A phenylalanine on a strand, with lysine and arginine side chains nearby, marks this site on a DUF1573 domain-containing protein from Bacteroidota. The binder is a 66-residue minibinder. All structures and effects described here come from computation, with no experimental measurement.

Target: MRYTIFTLLLTGTILLQPAIAQESVVETNDYKISYELQDCHDIVNGMHRSYALVTFENKTNEEVTIFFDLEKYRNGVCRSCNNEDNGLHHSIILSSLETITGTCETSEPFLRVFNKHLDLDNHSTLTDLKFTNIELK

Starting binder: VSEDDVITEYRKRYAIRLFRRFLKSDGSGDDREDLYYEITNLLYNLKDSGDEEFVELYEEFKKARR

Computed backbone of the complex, before any changes:
Amino acid sequence: MRYTIFTLLLTGTILLQPAIAQESVVETNDYKISYELQDCHDIVNGMHRSYALVTFENKTNEEVTIFFDLEKYRNGVCRSCNNEDNGLHHSIILSSLETITGTCETSEPFLRVFNKHLDLDNHSTLTDLKFTNIELK
Amino acid sequence: VSEDDVITEYRKRYAIRLFRRFLKSDGSGDDREDLYYEITNLLYNLKDSGDEEFVELYEEFKKARR
Repeated sequence: MRYTIFTLLLTGTILLQPAIAQESVVETNDYKISYELQDCHDIVNGMHRSYALVTFENKTNEEVTIFFDLEKYRNGVCRSCNNEDNGLHHSIILSSLETITGTCETSEPFLRVFNKHLDLDNHSTLTDLKFTNIELK
Repeated sequence: VSEDDVITEYRKRYAIRLFRRFLKSDGSGDDREDLYYEITNLLYNLKDSGDEEFVELYEEFKKARR
């Protein structure tokens, strides 16, 4: 009995895989791009949503512009990859050592990406968000 | 009037505003893709509402290309 409990405790290290849905963080010595899913509540309209809120960090002592592709996957398919003119390619200007984080109220689309409605059955949801082809200027 | 009925009515009004915003979008806004999926998920839940204005906008939305 004690032996069986001990074995369950070892297998009970569920925390051994803290692979919590950590987004694909892109990080170098010069910058960091990450996102976090957050619940956003619009009480006036009775709407409750999950968004991916994106953070950009300039780790340098110079003003930089980060150019990147925003690849939005919904039900496993990239929906932004075919929108070369304005849906895929983005840039953001960051001052020396500046961090910019999206909020529930942010209007900039690449800082606040729609995932799903919280209290509805969603036909499709955001399944991945990738930052690719990254260039600093 | 139940609390669920009130929430449903607010969502219908919101969905109609989103439809009109999407229809006015010229494709230069970065949120047109997000609007499409926000609307589509709402429509999935509202498709049998019986609201004639909503049905008309829904049919118009289905004709609009993403």

That phenylalanine is the target's F114, and D34, Y37 and E38 of the binder's second helix lie against it. The same helix pairs E33 and D34 with target K72 and R74, and continues along the target's 119–124 loop. From the first helix, R11, Y14 and R17 reach the target's D119 and the surface around N45. The starting binder is the current lead until another design beats it.

## Design 1: E38F

Could E38F boost the binder's predicted affinity for the target? No, it is predicted to weaken binding sharply.

Binder E38 forms a salt bridge with target R49 and rests against F114 and H117. With phenylalanine there, the binder cannot be placed reliably on the target. The ring may be too bulky for this space, and the edit is dropped.

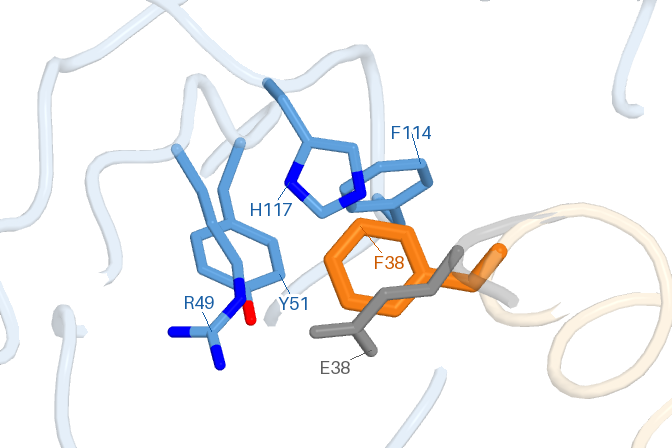
E38F overlaid on the earlier pose, with the old side chain gray, the new one orange, and target R49, Y51, F114 and H117 blue. Throughout, dashed lines are the polar contacts of just the one model drawn; the text follows the consensus of the predictions, so the two can differ.

## Design 2: S28L and E33W

Are S28L and E33W together harmful or helpful to the complex? They are predicted to be very harmful.

Binder S28, in the loop between helices, only grazes target N86, whereas E33 pairs with K72 and R74. The edited binder has no dependable docked position. A large indole replacing the acid is the likelier cause, though the two edits are not separated. Neither is kept.

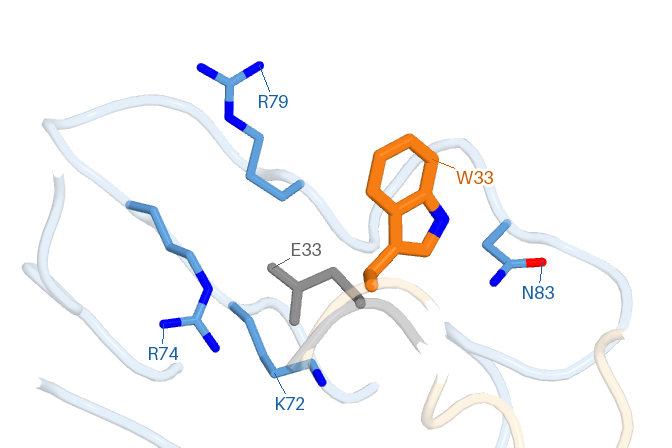
E33W overlaid on the earlier pose, near target K72, R74 and R79.

## Design 3: Y10K

Is Y10K likely to hurt the interaction? No, it is actually expected to help.

On the first helix, Y10 only brushes target V44 and N45. Lysine settles against N45, perhaps because a flexible chain fits where a rigid ring cannot. Elsewhere, binder R11 gains a hydrogen bond to the target's G46 backbone, and binder D31 a salt bridge with K72. This design becomes the current lead.

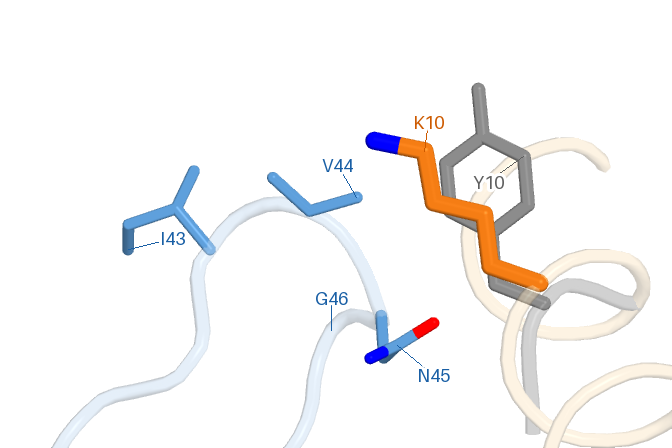
Y10K beside target I43, V44, N45 and G46.

## Design 4: E33K

Judge the E33K design: does modelled binding drop? Yes, predicted binding drops steeply.

The binder's glutamate faces a positive patch made by target K72, R74 and R79. Lysine reverses its charge, and no trustworthy arrangement of the complex emerges. Repulsion is the natural inference, and the current lead stands.

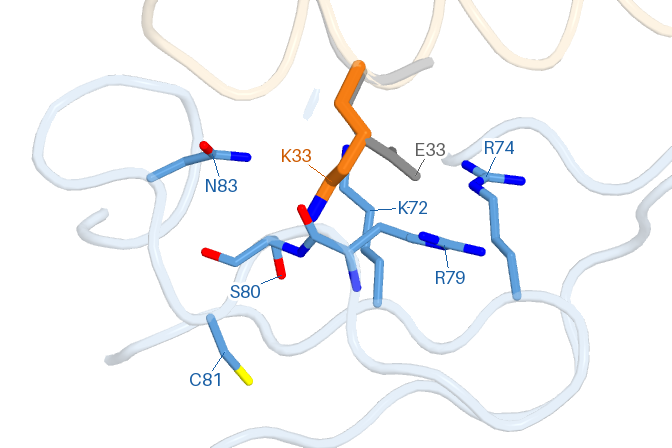
E33K overlaid on the earlier pose, near target K72, R74, R79 and S80.

## Design 5: R17M and E38R

Would swapping the current lead for the design with R17M and E38R improve computed binding? No, a large setback is predicted.

R17M removes the first-helix group that hydrogen bonds to target N45, while E38R puts a positive charge where an acid pairs with target R49. How the edited binder would sit is uncertain. Crowding and repulsion at R49 are plausible, but either edit could contribute, and both are discarded.

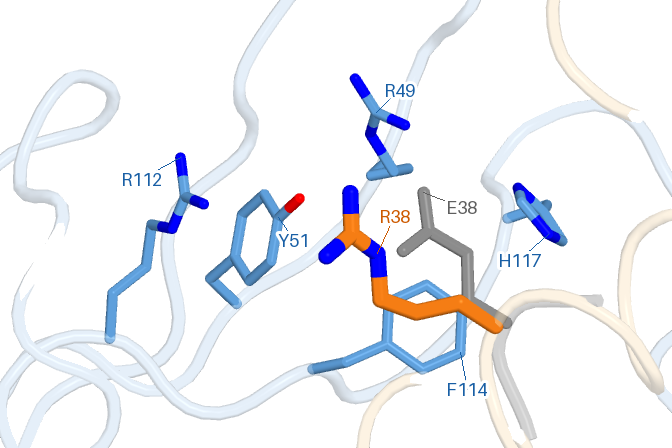
E38R overlaid on the earlier pose, among target R49, R112, F114 and H117.

## Design 6: T40E

Could T40E strengthen the binder's modelled hold on the target? Yes, it is expected to boost binding.

T40, on the second helix, has no lasting contact with the target. The longer glutamate reaches target H123, leaning on it and forming a hydrogen bond, which may explain the gain. In the binder's loop, S28 adds a backbone hydrogen bond to target N86 and D30 meets H90 and P109, while D31 loses its salt bridge with K72. T40E joins Y10K in the current lead.

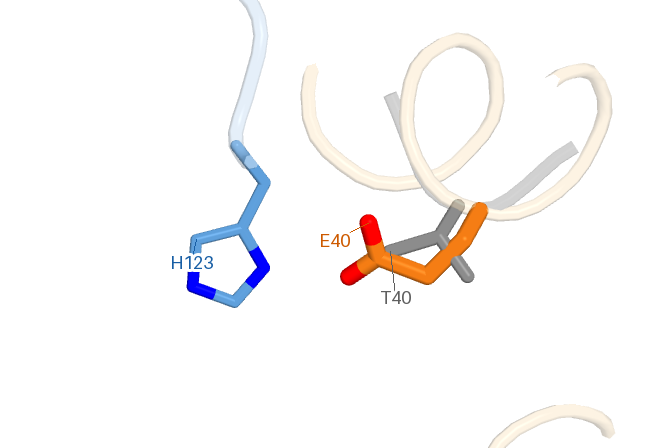
T40E beside target H123.

## Design 7: E3F

Is E3F harmful or helpful to the complex? Neither; the prediction is roughly neutral.

Position 3 lies early in the binder's first helix, where neither side chain keeps contact with the target. A hydrophobic ring presumably gains little without a surface to cover. The edit is not kept.

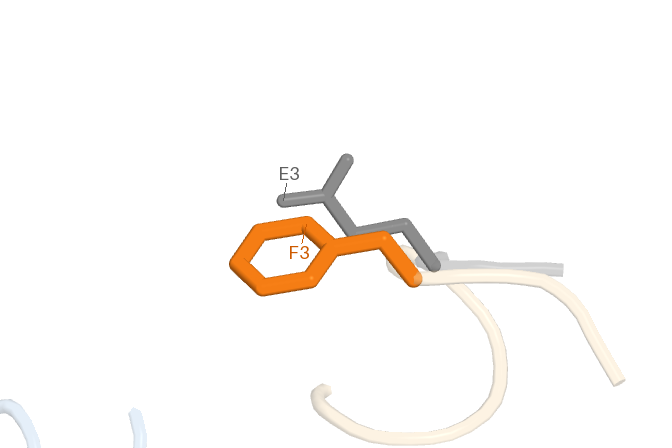
E3F, with no target residue near enough to draw.

## Design 8: E38M and E40H

Are E38M and E40H likely to hurt the interaction? Yes, they are predicted to hurt it badly.

The pair removes the binder acids that engage target R49 and H123, and the complex no longer takes a reliable shape. Losing both at once may be too much, but the blame cannot be divided between the edits. The current lead keeps both glutamates.

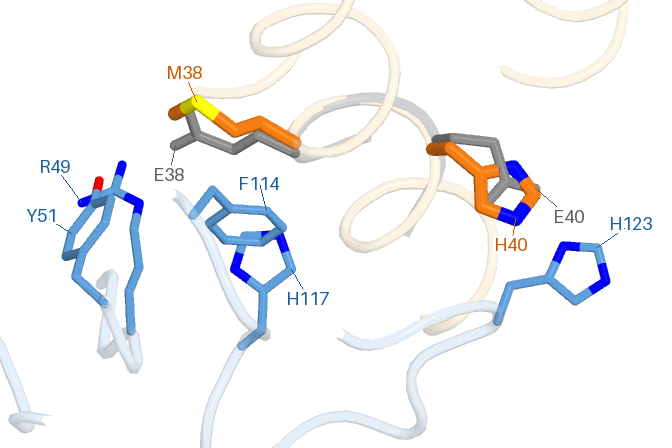
E38M and E40H overlaid on the earlier pose, with target R49, F114, H117 and H123.

## Design 9: R11K and N41D

Judge the design with R11K and N41D: does modelled binding drop? No, predicted binding climbs.

Binder K11 keeps arginine's hydrogen bond to the target's G46 backbone and its salt bridge with D119, but gives up contact with M47. On the second helix, D41 loses asparagine's hydrogen bonds to target N122 and the S124 backbone. It keeps the one to the H123 backbone, and now also touches and hydrogen bonds to that histidine's side chain.

Meanwhile binder E40 lets go of H123, and Y14 no longer rests on target R49. Aspartate may be a better-placed partner for the histidine, but neither edit can be credited alone. Both enter the current lead.

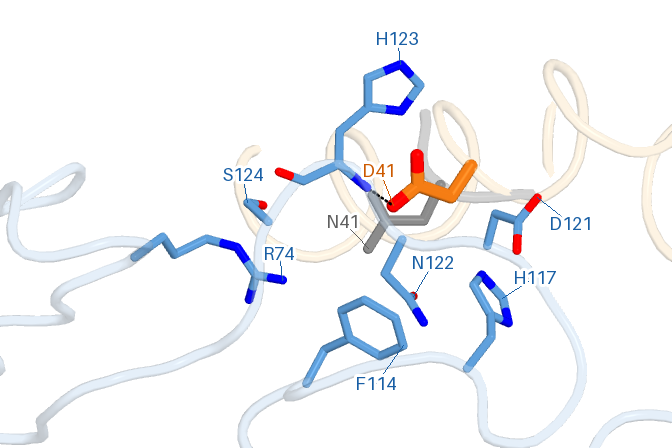
N41D with target H117, D121, N122, H123 and S124.

## Design 10: S28Y

Would trading the current lead for the S28Y design improve computed binding? No, it is predicted to be a lateral change.

This loop position bonds to target N86 through its backbone, which tyrosine does as well as serine. The ring adds contact with target D85 to no evident benefit, so S28 stays.

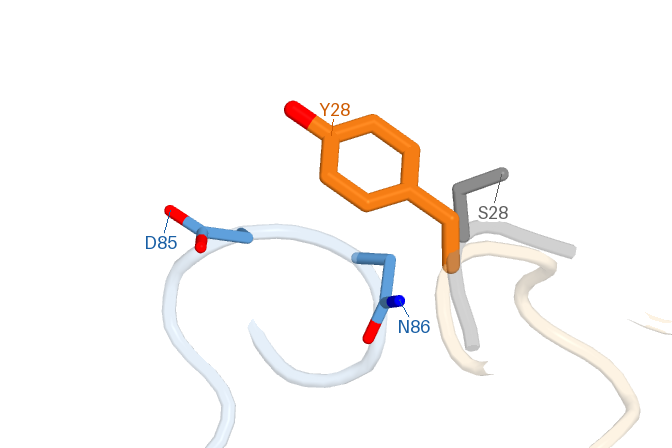
S28Y beside target D85 and N86.

## Design 11: D41P

Could D41P boost predicted affinity for the target? No, it is expected to weaken binding.

Proline touches target H117 but gives up aspartate's contact with N122 and hydrogen bonds to H123. Lacking an amide hydrogen, it may also distort the second helix. Binder G27, D31 and D34 lose interactions with target N86, P109 and the F114 backbone, respectively. Binder E40 regains H123 and D30 meets G87, apparently too little to compensate. D41 is retained.

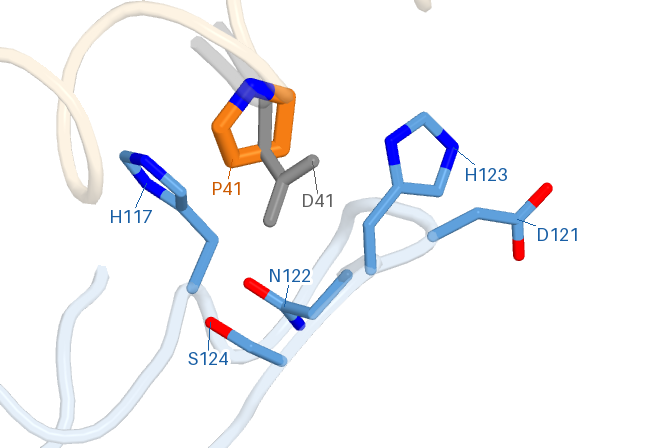
D41P near target H117, N122, H123 and S124.

## Design 12: K11A

Is K11A harmful or helpful to the complex? Harmful, by a large predicted margin.

Binder K11 links the target's G46 backbone and D119. Alanine is too short to reach them, has no charge, and only skims target N45 and M47. The first helix probably loses an anchor, and the edit is rejected.

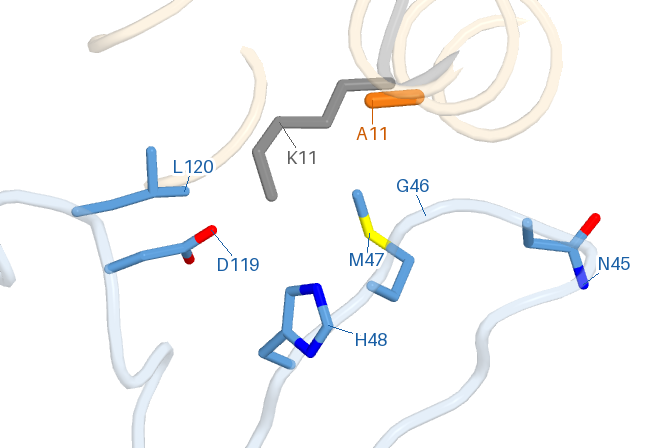
K11A with target N45, G46, M47 and D119.

## Design 13: D26T

Is D26T likely to hurt the interaction? No, the interaction is expected to stay about the same.

Neither residue at this binder loop position holds on to the target. Neighbouring G27 loses its backbone hydrogen bond to target N86, which suggests that the bond is dispensable. The current lead is unchanged.

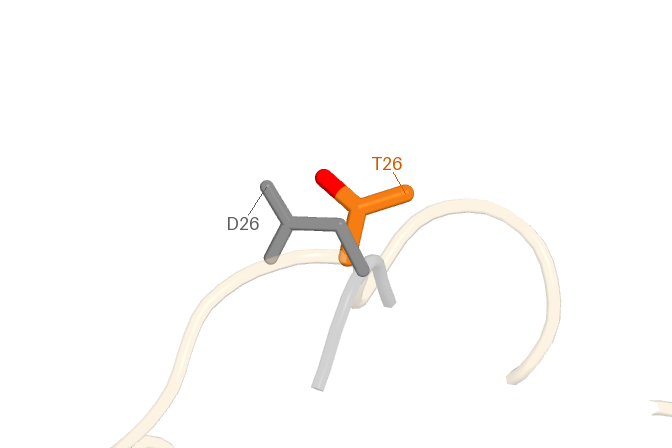
D26T, with no target residue within drawing range.

## Design 14: D30H

Judge the D30H design: does modelled binding drop? No, it holds steady in the prediction.

In the binder's loop, D30 rests on target P109 but sits close to the like charge of E108. Histidine removes that charge and also leaves P109, keeping only a glancing contact with N86. The benefit and cost may cancel, and D30 stays.

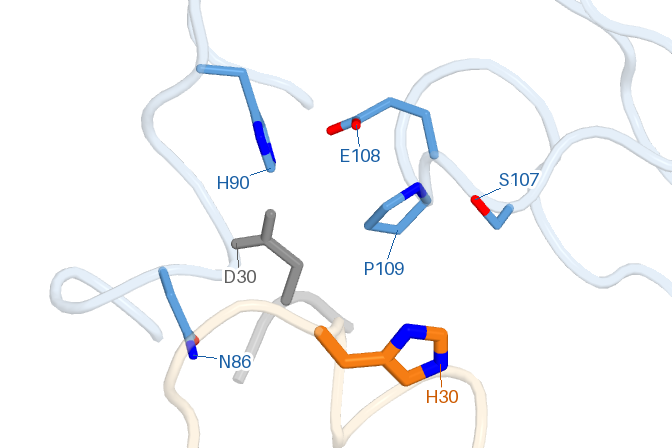
D30H among target N86, H90, E108 and P109.

## Design 15: S28Q

Would replacing the current lead with the S28Q design improve computed binding? No, the expected change is a sideways one.

Glutamine loses serine's backbone hydrogen bond to target N86 and hardly meets that residue. As with S28Y, the result suggests that little depends on this loop position. The edit is not carried forward.

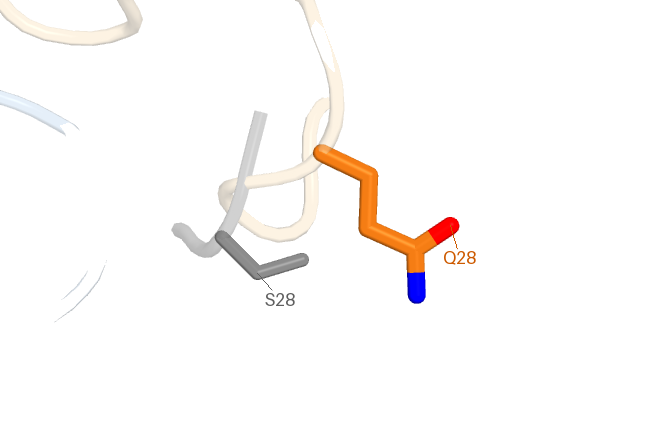
S28Q with the old binder overlaid on the new pose and no target residue close enough to draw.

## Design 16: E33Q

Could E33Q tighten predicted binding to the target? No, binding is expected to stay level.

In the current lead, E33 forms a salt bridge with target K72, lies against R79 and S80, and hydrogen bonds to the S80 backbone. Glutamine makes only faint contact in this region, and binder G27, D34 and Y37 lose hydrogen bonds too. The contacts do not explain why this costs so little. Set beside E33K, it suggests that the patch accepts a neutral residue of similar shape far more readily than a positive one. E33 is kept.

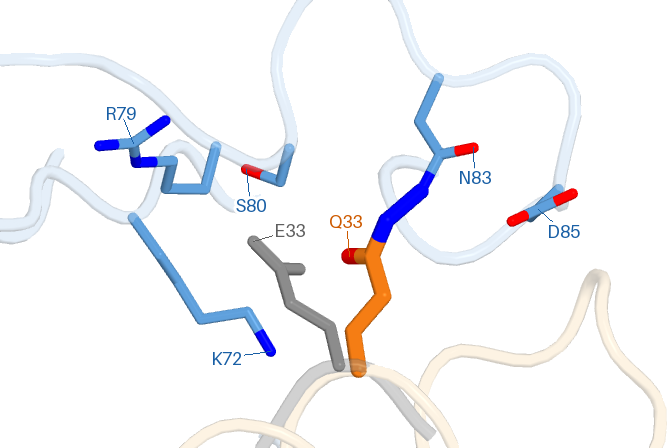
E33Q near target K72, R79, S80, N83 and D85.

## Design 17: E38I

Is E38I harmful or helpful to the complex? Neither; it is modelled as roughly neutral.

Isoleucine preserves the contact with target F114 and the backbone hydrogen bond to H117. The salt bridge with target R49 goes, as does binder Y14's hydrogen bond to that arginine. The acid therefore appears optional here, and the earlier losses at position 38 may reflect shape, positive charge or accompanying edits, although those designs derive from different leads. E38 remains.

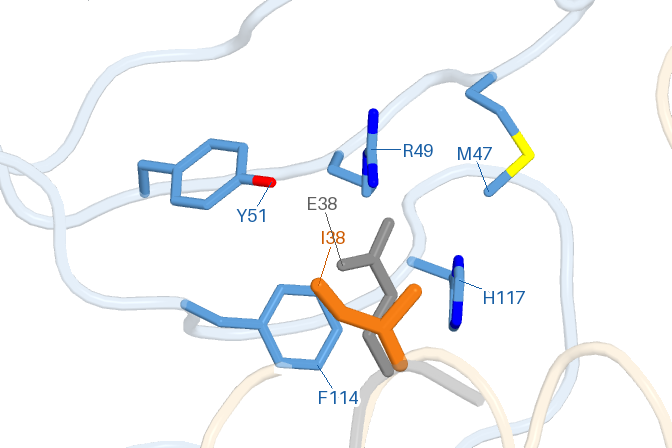
E38I with target M47, R49, Y51, F114 and H117.

## Design 18: K11I

Is K11I likely to hurt the interaction? Yes, it is predicted to do so.

Isoleucine nestles against target M47 but cannot bond to G46 or D119 as lysine does, and binder K10 slips off target N45. The hydrophobic contact may be why the loss is smaller than with alanine. The current lead keeps K11.

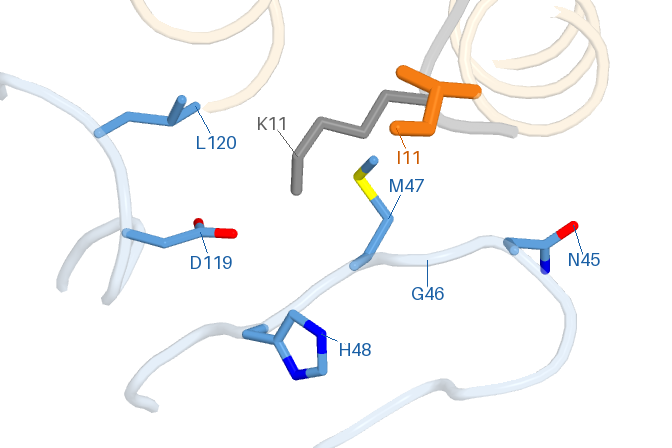
K11I with target N45, G46, M47 and D119.

## What the target wants

The best design overall carries Y10K, R11K, T40E and N41D. It is predicted to bind far better than the start, with a confidently modelled interface.

Final binder: VSEDDVITEKKKRYAIRLFRRFLKSDGSGDDREDLYYEIEDLLYNLKDSGDEEFVELYEEFKKARR

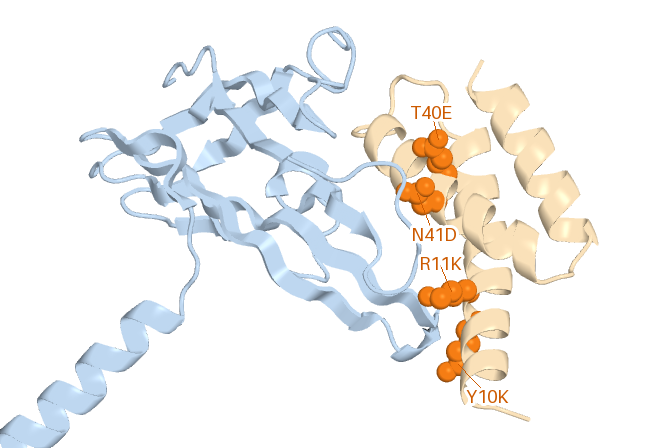
The whole final complex, with the target pale blue, the binder pale orange, and side chains that differ from the start as orange spheres.

On the binder's first helix, the predictions favor a long, positive side chain at position 11 that reaches both target D119 and the G46 backbone. At position 10 they prefer lysine to tyrosine. On the second helix, they favor an acid within reach of target H123, supplied by E40 or, in the best design, by D41, which is introduced only together with R11K.

Binder D34, Y37 and E38 cover target F114, while Y14 lies on target N45 and M47. Y14, D34 and Y37 are never edited, so their importance is inferred from contacts alone. Position 38 accepts glutamate or isoleucine, and position 33 glutamate or glutamine, so fit may matter more there than a salt bridge. The single edits at positions 3, 26, 28 and 30 make little difference.

The predictions disfavor lysine at 33, phenylalanine at 38, proline at 41, and alanine or isoleucine at 11. Tryptophan at 33 and arginine or methionine at 38 are also suspect, though each appears only alongside another edit.